# Residue replacements in a nanobody designed against a plasmid stabilisation system protein

The target was a bacterial plasmid stabilisation system protein.

Target sequence: MTLPQLEHPEAVAEFDAAVHWYEEQEPGVGLALIDRAQRARHDIADWPSAAPPFTTAGDGTVIRSRAVHGYPYRIVYAVEREAILILAYAHDRREPGYWLHRLND

Starting nanobody, numbered sequentially along the chain: EVQLVESGGGLVQPGGSLTLSCAASGFESWLGHRAWYRQAPGKKRELVAYIIGGRGASYMKSVKGRFTISRDNAKNSVYLQMNSLRAEDTAVYYCAAILWYDGRAYWGQGTLVTVSS

A model of the two together, with the target as the first chain:
Amino acid sequence: MTLPQLEHPEAVAEFDAAVHWYEEQEPGVGLALIDRAQRARHDIADWPSAAPPFTTAGDGTVIRSRAVHGYPYRIVYAVEREAILILAYAHDRREPGYWLHRLND
Amino acid sequence: EVQLVESGGGLVQPGGSLTLSCAASGFESWLGHRAWYRQAPGKKRELVAYIIGGRGASYMKSVKGRFTISRDNAKNSVYLQMNSLRAEDTAVYYCAAILWYDGRAYWGQGTLVTVSS
């Protein structure tokens, strides 16, 4: 039984921007990013609580992350009763927690 | 062997429409990520649109609202509907796939689209 993954619109937008940025550097590299991110999403679907907590939000919500292998990105997510919320495709150099407001959208 | 074959290119007037098709063989379509690229003379090949299974499509800014990518897994095919074509859309269009089993990018031979009066 696999929980649906619901992507926050800002997470979708930032991932799309990352794909296009990599494609400007070299054709095909953004397509490879898509593949690696989807593999991470499959791991999240199979084992949503296996990753150790990344942080905890002010309301007590446990936030987890999974690395996107080969890229300086991680998928930031929370496991809810009926769904997994994909909060960010966060670049390693972005300020931690910039996505916290997405929990309340 | 993995093969991608594009078709549907041709000469079209500005404002016209074309549908490009990409038939795939050698893998199950629903297991790969699909994209359309294009390469204009003297330019780098660039990503035009991509689609991931179970997720919406994404487009480069200059084609958003005019182009639509879609897939038909039963026919192992991916399509690019191009509307409101402009001279700047003239290019060789390539379909591409990346297979999750081997992580390699595969390319078709390309199909030429010329937008000219």
């Amino acid at each position: 039984m696999t929980l649906p993954q619901l992507e926050h619109p800002e997470a979708v937008a930032e991932f799309d921007a990352a794909v296009h940025w990599y494609e400007e550097q070299e054709p095909g590299v953004g397509l490879a990013l898509i593949d690696r991110a989807q593999r991470a999403r499959h791991d999240i679907a199979d084992w949503p609580s296996a990753a150790p907590p990344f942080t905890t939000a002010g309301d007590g919500t446990v936030i987890r992350s999974r690395a996107v292998h080969g890229y300086p990105y991680r998928i930031v997510y929370a496991v809810e009763r009926e769904a997994i919320l994909i909060l960010a495709y966060a670049h390693d150099r972005r300020e931690p927690g910039y996505w916290l407001h997405r929990l309340n959208d | 062997e993995v093969q991608l074959v594009e078709s549907g290119g041709g000469l079209v007037q500005p404002g016209g429409s074309l549908t490009l098709s990409c038939a795939a063989s050698g893998f199950e379509s629903w297991l790969g990520h699909r994209a359309w690229y294009r390469q204009a003379p003297g330019k780098k090949r660039e990503l035009v649109a991509y689609i991931i299974g179970g997720r919406g499509a994404s487009y480069m800014k200059s084609v958003k609202g005019r182009f639509t990518i879609s897939r038909d897994n039963a026919k192992n095919s991916v399509y690019l509907q191009m509307n409101s074509l402009r001279a700047e859309d003239t290019a060789v269009y390539y379909c591409a796939a990346i297979l999750w089993y081997d992580g390699r990018a595969y390319w078709g031979q390309g199909t030429l689209v010329t937008v000219s009066s």

All structures and binding outcomes were computed, and none were measured.

## S to F at position 29, R to G at position 55

The mutant with S to F at position 29 and R to G at position 55 was predicted to bind less avidly than the starting design, which remained the working design. Binder S29 in CDR1 had no stable contact, whereas R55 in CDR2 formed a salt bridge with target E7, near the like-charged target R41. The candidate could not be placed reliably. Losing the bridge may have mattered, but the replacements were not separated.

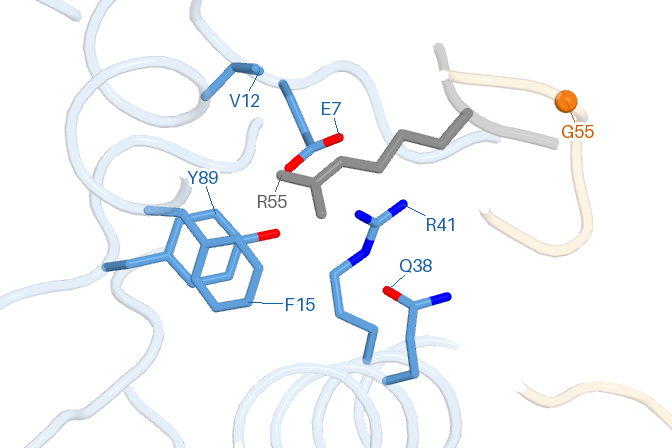
R to G at position 55, overlaid on the earlier pose, with the old residue gray, the new one orange and target residues including E7 and R41 blue. Only one of the repeated predictions is pictured each time, with dashes for its possible hydrogen bonds; the discussion ignores those that don't recur across predictions.

## Y to Q at position 50

Changing Y to Q at position 50 greatly loosened the predicted hold. Binder Y50 in CDR2 had hydrogen-bonded to target D16 and rested against target V19 and I34. No dependable pose emerged for glutamine, which can form hydrogen bonds but presumably could not replace the ring's nonpolar surface.

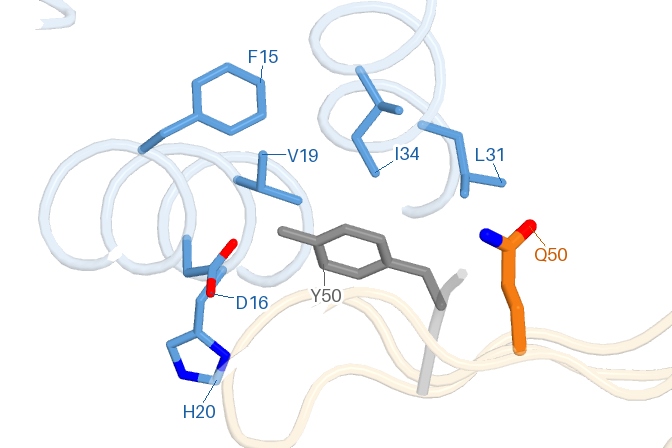
Y to Q at position 50, with target D16, V19 and I34.

## I to L at position 52, S to N at position 58

With I to L at position 52 and S to N at position 58, the modelled complex was less tight. In CDR2, I52 had contacted target I34 and Q38, and S58 had hydrogen-bonded to target D16 and H20. The candidate's placement was uncertain, and either replacement could have contributed.

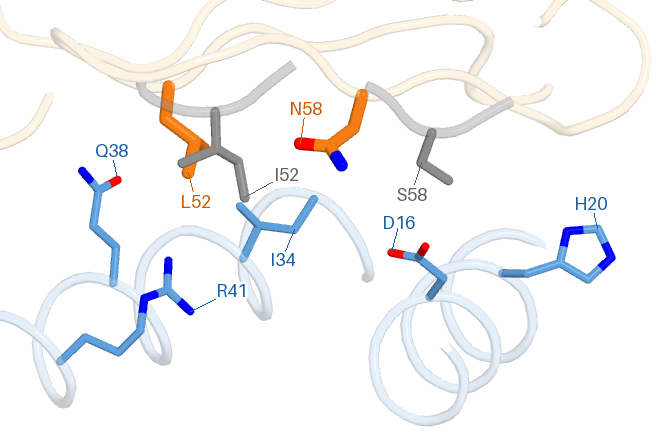
I to L at position 52 and S to N at position 58, with target D16, H20, I34 and Q38.

## S to N at position 58

The mutant carrying only S to N at position 58 was expected to bind less avidly than the working design. It gave no reliable pose, but the longer amide plausibly fitted poorly where serine's small hydroxyl had reached both target D16 and H20.

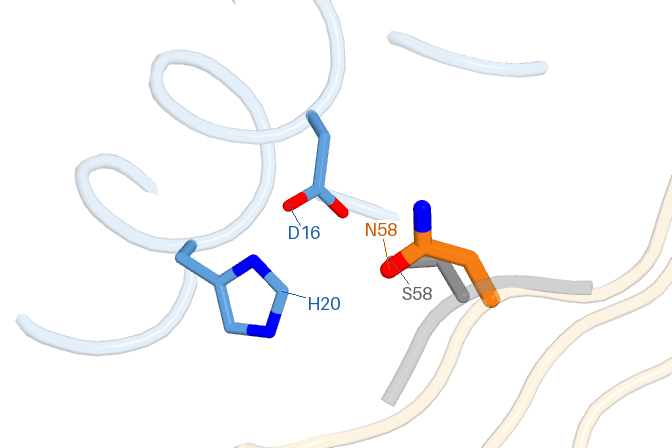
S to N at position 58, with target D16 and H20.

## A to D at position 35, I to M at position 98

Changing A to D at position 35 and I to M at position 98 made the computed hold far looser. Binder A35 in CDR1 had grazed target L31, and I98 in CDR3 had lain against target L31 and D35. A carboxylate beside that leucine could be costly to bury, although the pose was unresolved and methionine's share was unknown.

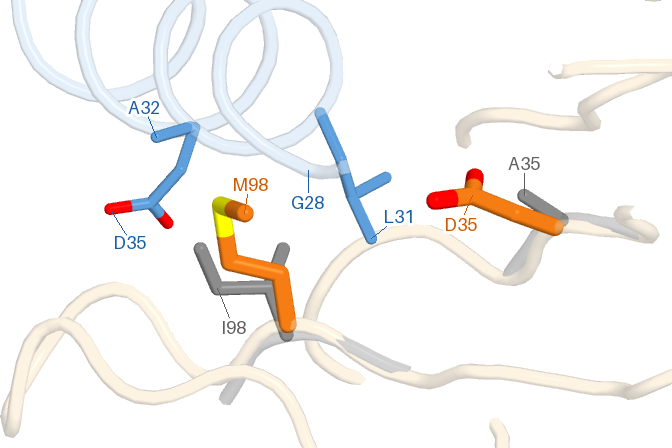
A to D at position 35 and I to M at position 98, overlaid on the earlier pose, with target L31 and D35.

## Y to W at position 50, R to G at position 55

The complex with Y to W at position 50 and R to G at position 55 was predicted to be much less tight. The pair removed the hydroxyl suited to target D16 and the charge paired with target E7. The larger indole may also have crowded target V19 and I34, but no trustworthy pose was available to show this.

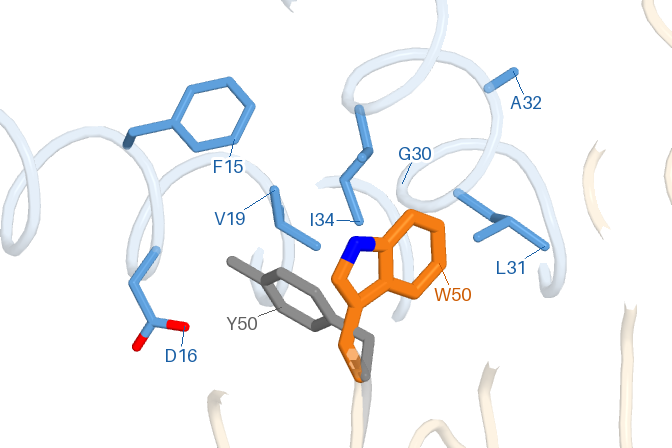
Y to W at position 50, overlaid on the earlier pose, with target D16, V19 and I34.

## L to D at position 31

The mutant with L to D at position 31 was predicted to bind more avidly and became the working design. Neither residue at this CDR1 position made a lasting target contact. Elsewhere, binder W100 gained packing against target H42, and binder I52 lost it against target Q38. The contacts did not clearly explain the gain, which may have been indirect.

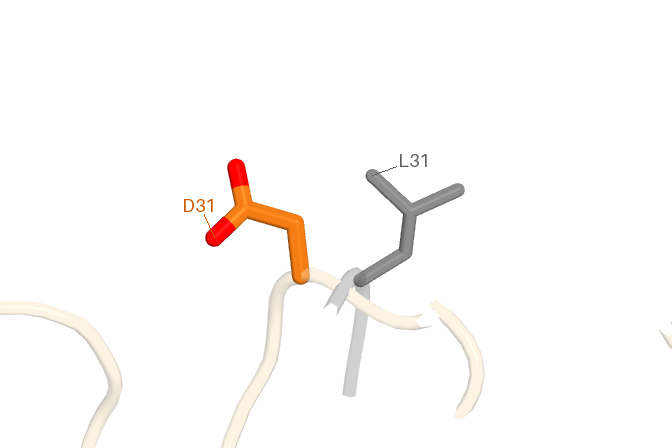
L to D at binder position 31, with the old binder overlaid on the new pose.

## Y to L at position 59

Changing Y to L at position 59 left the predicted hold about the same, and the replacement was not kept. Both side chains at this CDR2 position only brushed target H20, suggesting that the ring contributed little.

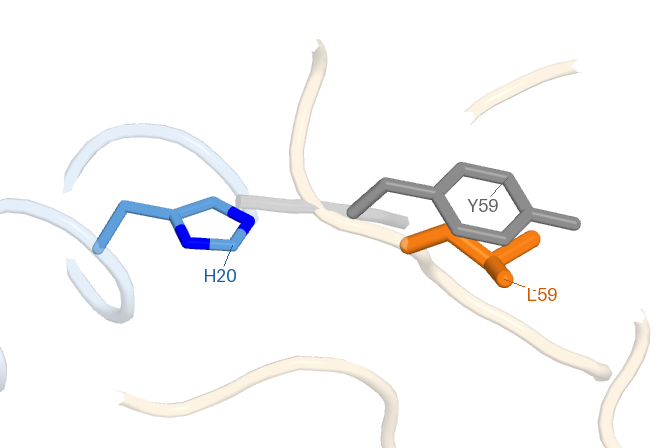
Y to L at position 59, with target H20.

## R to L at position 55

With R to L at position 55, the modelled complex was less tight than the working design's. Arginine had packed against target E7 and F15 and formed a salt bridge with E7, whereas leucine kept only the E7 packing. The bridge and longer reach apparently outweighed any repulsion from target R41.

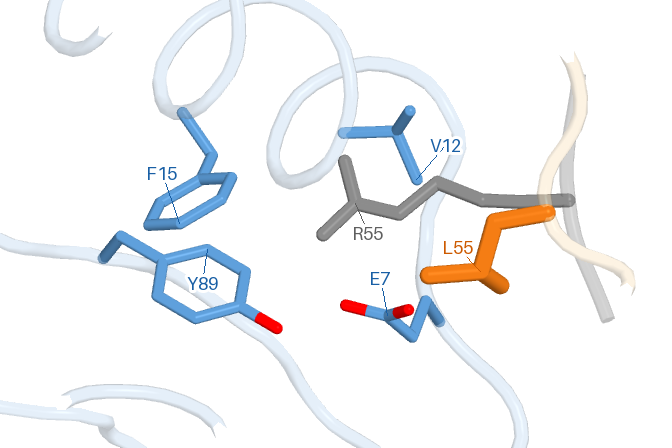
R to L at position 55, with target E7, V12, F15 and Y89.

## H to I at position 33

The mutant with H to I at position 33 was expected to bind far more avidly and was carried forward. In CDR1, histidine had contacted target I34 and Q38, and isoleucine added target L31 and D35. Binder A35 also settled against target L31, and binder R55 gained a hydrogen bond to target Y89. A branched hydrocarbon probably suited the nonpolar patch at target L31 and I34 better than a polar imidazole did.

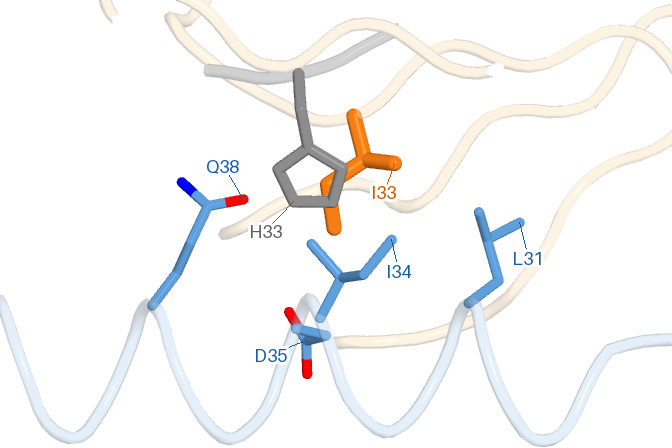
H to I at position 33, with target L31, I34, D35 and Q38.

## W to F at position 100

Changing W to F at position 100 loosened the computed hold. In CDR3, W100 had spanned target Q38, R39 and H42, with a backbone hydrogen bond to R39. Phenylalanine reached only Q38, suggesting that it was too small to cover this stretch of helix. Binder Y37 gained contact with target L31, but binder R55 lost its bond to target Y89.

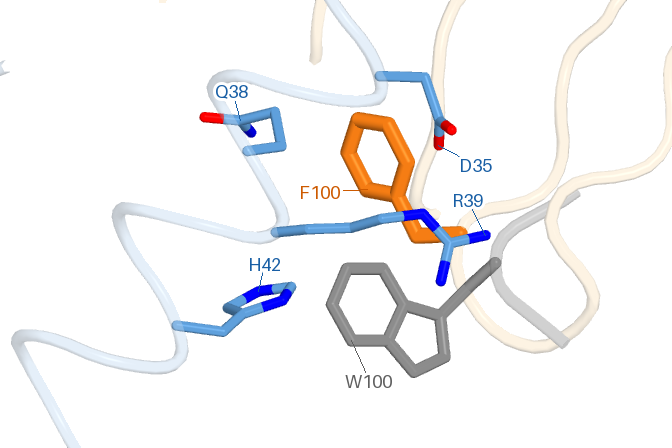
W to F at position 100, with target Q38, R39 and H42.

## Y to D at position 50, Y to L at position 59

The complex with Y to D at position 50 and Y to L at position 59 was predicted to be less tight. Binder D50 lost the contacts with target D16 and V19 and scarcely reached target I34, while L59 made no stable contact. Among other shifts, binder S58 lost its bond to target D16. Since L59 alone had been neutral in an earlier design, the likelier cause was D50, which put a short acid near an acidic target residue.

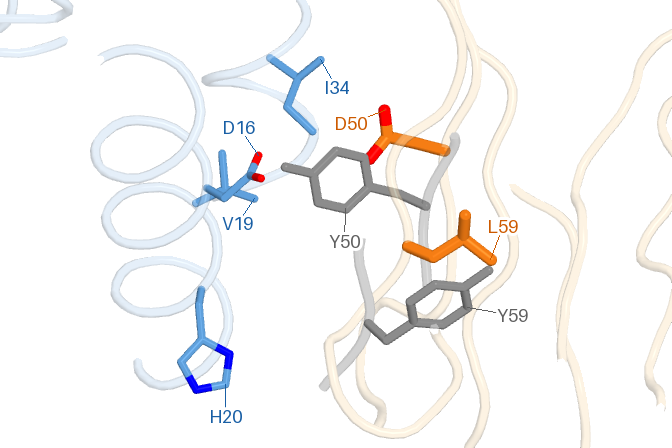
Y to D at position 50 and Y to L at position 59, with target D16, V19, H20 and I34.

## I to L at position 52

The mutant with I to L at position 52 was expected to bind much as the working design did, and was not retained. Leucine kept the contact with target I34 but not Q38, and binder R55 lost its bond to target Y89. Either isomer seemed adequate beside target I34, consistent with N58 having caused the earlier pair's decline.

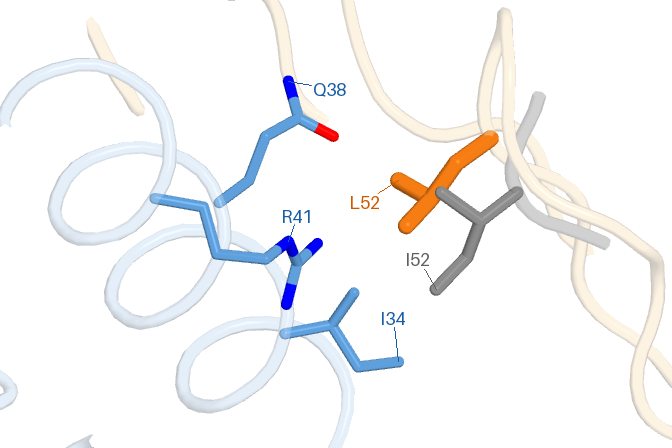
I to L at position 52, with target I34, Q38 and R41.

## Y to F at position 59

Changing Y to F at position 59 made the predicted hold neither clearly tighter nor looser, so tyrosine stayed. Both rings only skimmed target H20. Binder A35 lost contact with target L31, and binder R55 with target F15 and Y89, at no evident cost.

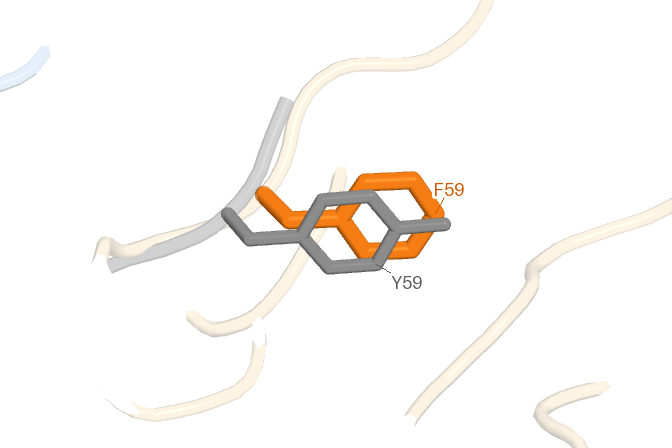
Y to F at binder position 59.

## Y to R at position 50, W to A at position 100

With Y to R at position 50 and W to A at position 100, the modelled complex was far less tight. Binder R50 formed a salt bridge with target D16 and still met target I34, but no longer V19. Binder A100 only grazed target R39, S58 lost both its hydrogen bonds, and R55 lost its bond to target Y89. The new bridge evidently could not offset these losses, though neither replacement was isolated.

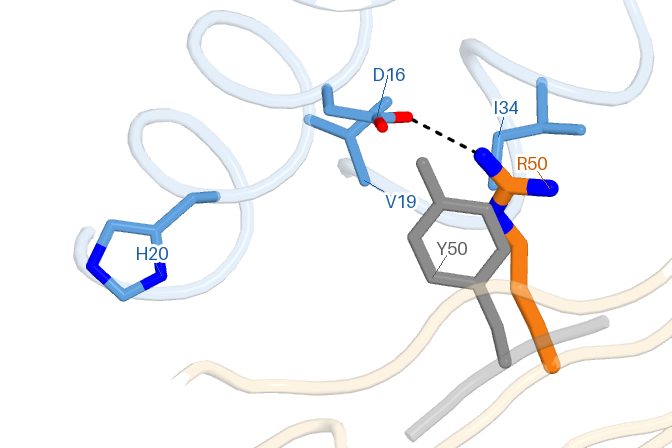
Y to R at position 50, with target D16, V19, H20 and I34.

## G to K at position 53, D to T at position 102

The mutant with G to K at position 53 and D to T at position 102 was predicted to bind more avidly and became the working design. Position 53 in CDR2 had no stable contact before or after, while position 102 in CDR3 traded a marginal contact with target R39 for one with target D35. Binder Y37 and Y50 gained packing against target L31, and binder R55 bonded to target Q38, although binder I33, A35 and R55 each lost a contact. Removing an acid near target D35 may have helped, but neither replacement could be credited alone.

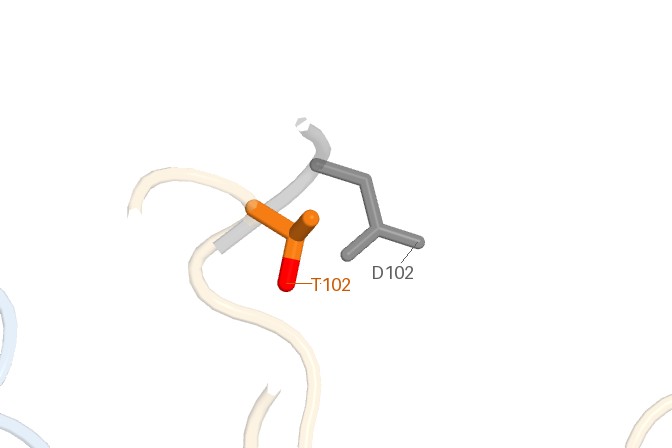
D to T at binder position 102.

## I to A at position 98, A to V at position 105

Changing I to A at position 98 and A to V at position 105 tightened the computed hold, and both CDR3 replacements were kept. Binder A98 preserved the contacts with target L31 and D35, while V105 reached target G28 and L31 from a previously unengaged position. Binder I33 and A35 gained packing, whereas binder K44, Y50 and R55 each lost an interaction. Redistributing bulk may have improved the fit around target L31, but the replacements were only tested together.

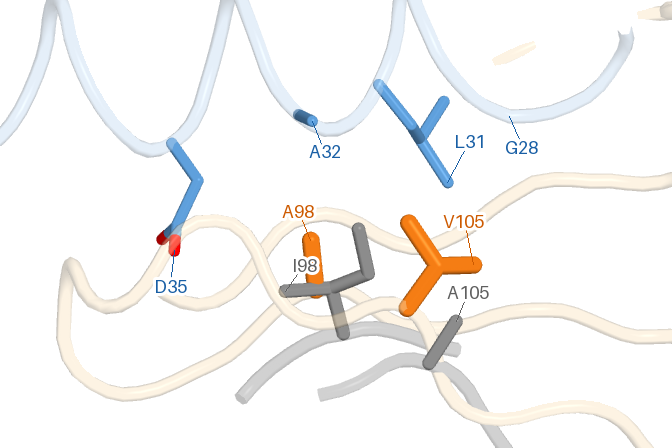
I to A at position 98 and A to V at position 105, with target G28, L31 and D35.

## I to Y at position 33, G to R at position 103

The complex with I to Y at position 33 and G to R at position 103 was predicted to be far less tight. Binder I33 had nestled among target L31, I34, D35 and Q38, and the backbone of G103 in CDR3 had hydrogen-bonded to target D35. Either larger residue could have disrupted this close fit, but the candidate's pose was too uncertain to tell.

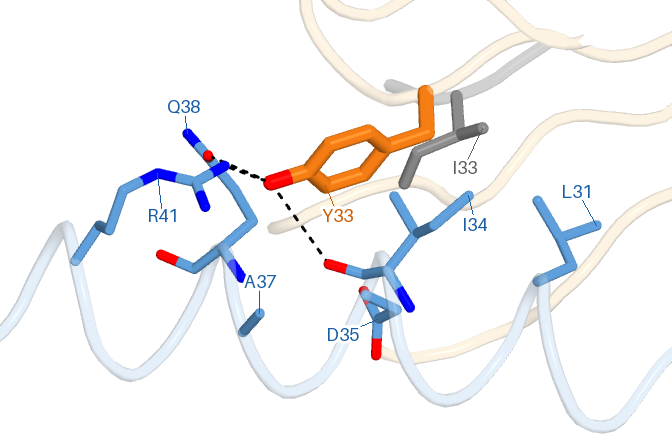
I to Y at position 33, with target L31, I34, D35 and Q38.

## The final design

The best design combined L to D at position 31, H to I at position 33, G to K at position 53, I to A at position 98, D to T at position 102 and A to V at position 105. It was predicted to bind far more tightly than the starting nanobody, with a confidently modelled interface.

Final sequence: EVQLVESGGGLVQPGGSLTLSCAASGFESWDGIRAWYRQAPGKKRELVAYIIKGRGASYMKSVKGRFTISRDNAKNSVYLQMNSLRAEDTAVYYCAAALWYTGRVYWGQGTLVTVSS

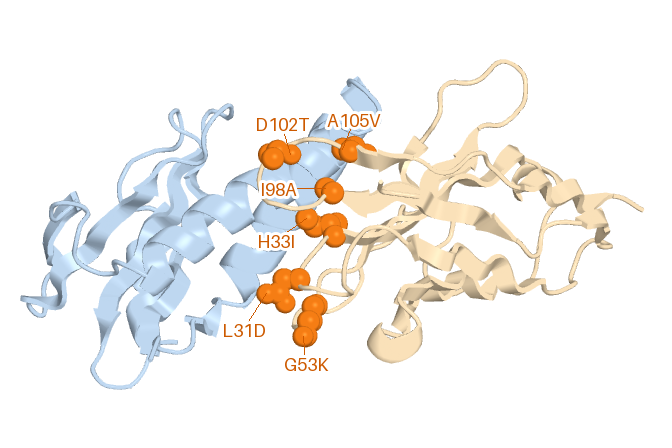
The final complex, with the target pale blue, the binder pale orange and side chains differing from the start as orange spheres.

## What the predictions favored

The predictions favored compact nonpolar side chains around target L31 and I34. Binder I33 gave the clearest single gain and was joined there by A35, the A98 and V105 pair, and I52, where leucine served about equally well. Framework Y37, R45 and L47 covered the neighboring target E23 and P27, although they were never varied.

In CDR2, the preferred residues were Y50, combining a ring against target V19 and I34 with a hydrogen bond to target D16; a small hydroxyl at S58 for target D16 and H20; and a long basic side chain at R55 for target E7. Binder position 59 tolerated both leucine and phenylalanine.

In CDR3, the models favored a large aromatic across target Q38, R39 and H42, supplied by W100 earlier and by Y101 in the final structure. There, the backbone of binder residues 101 to 103 also hydrogen-bonded to target D35.

The predictions argued against replacing binder Y50, removing the charge of R55, lengthening S58 to asparagine or shrinking W100. On the weaker evidence of paired replacements, they also disfavored an acid at binder position 35 and bulky residues at binder positions 33 and 103.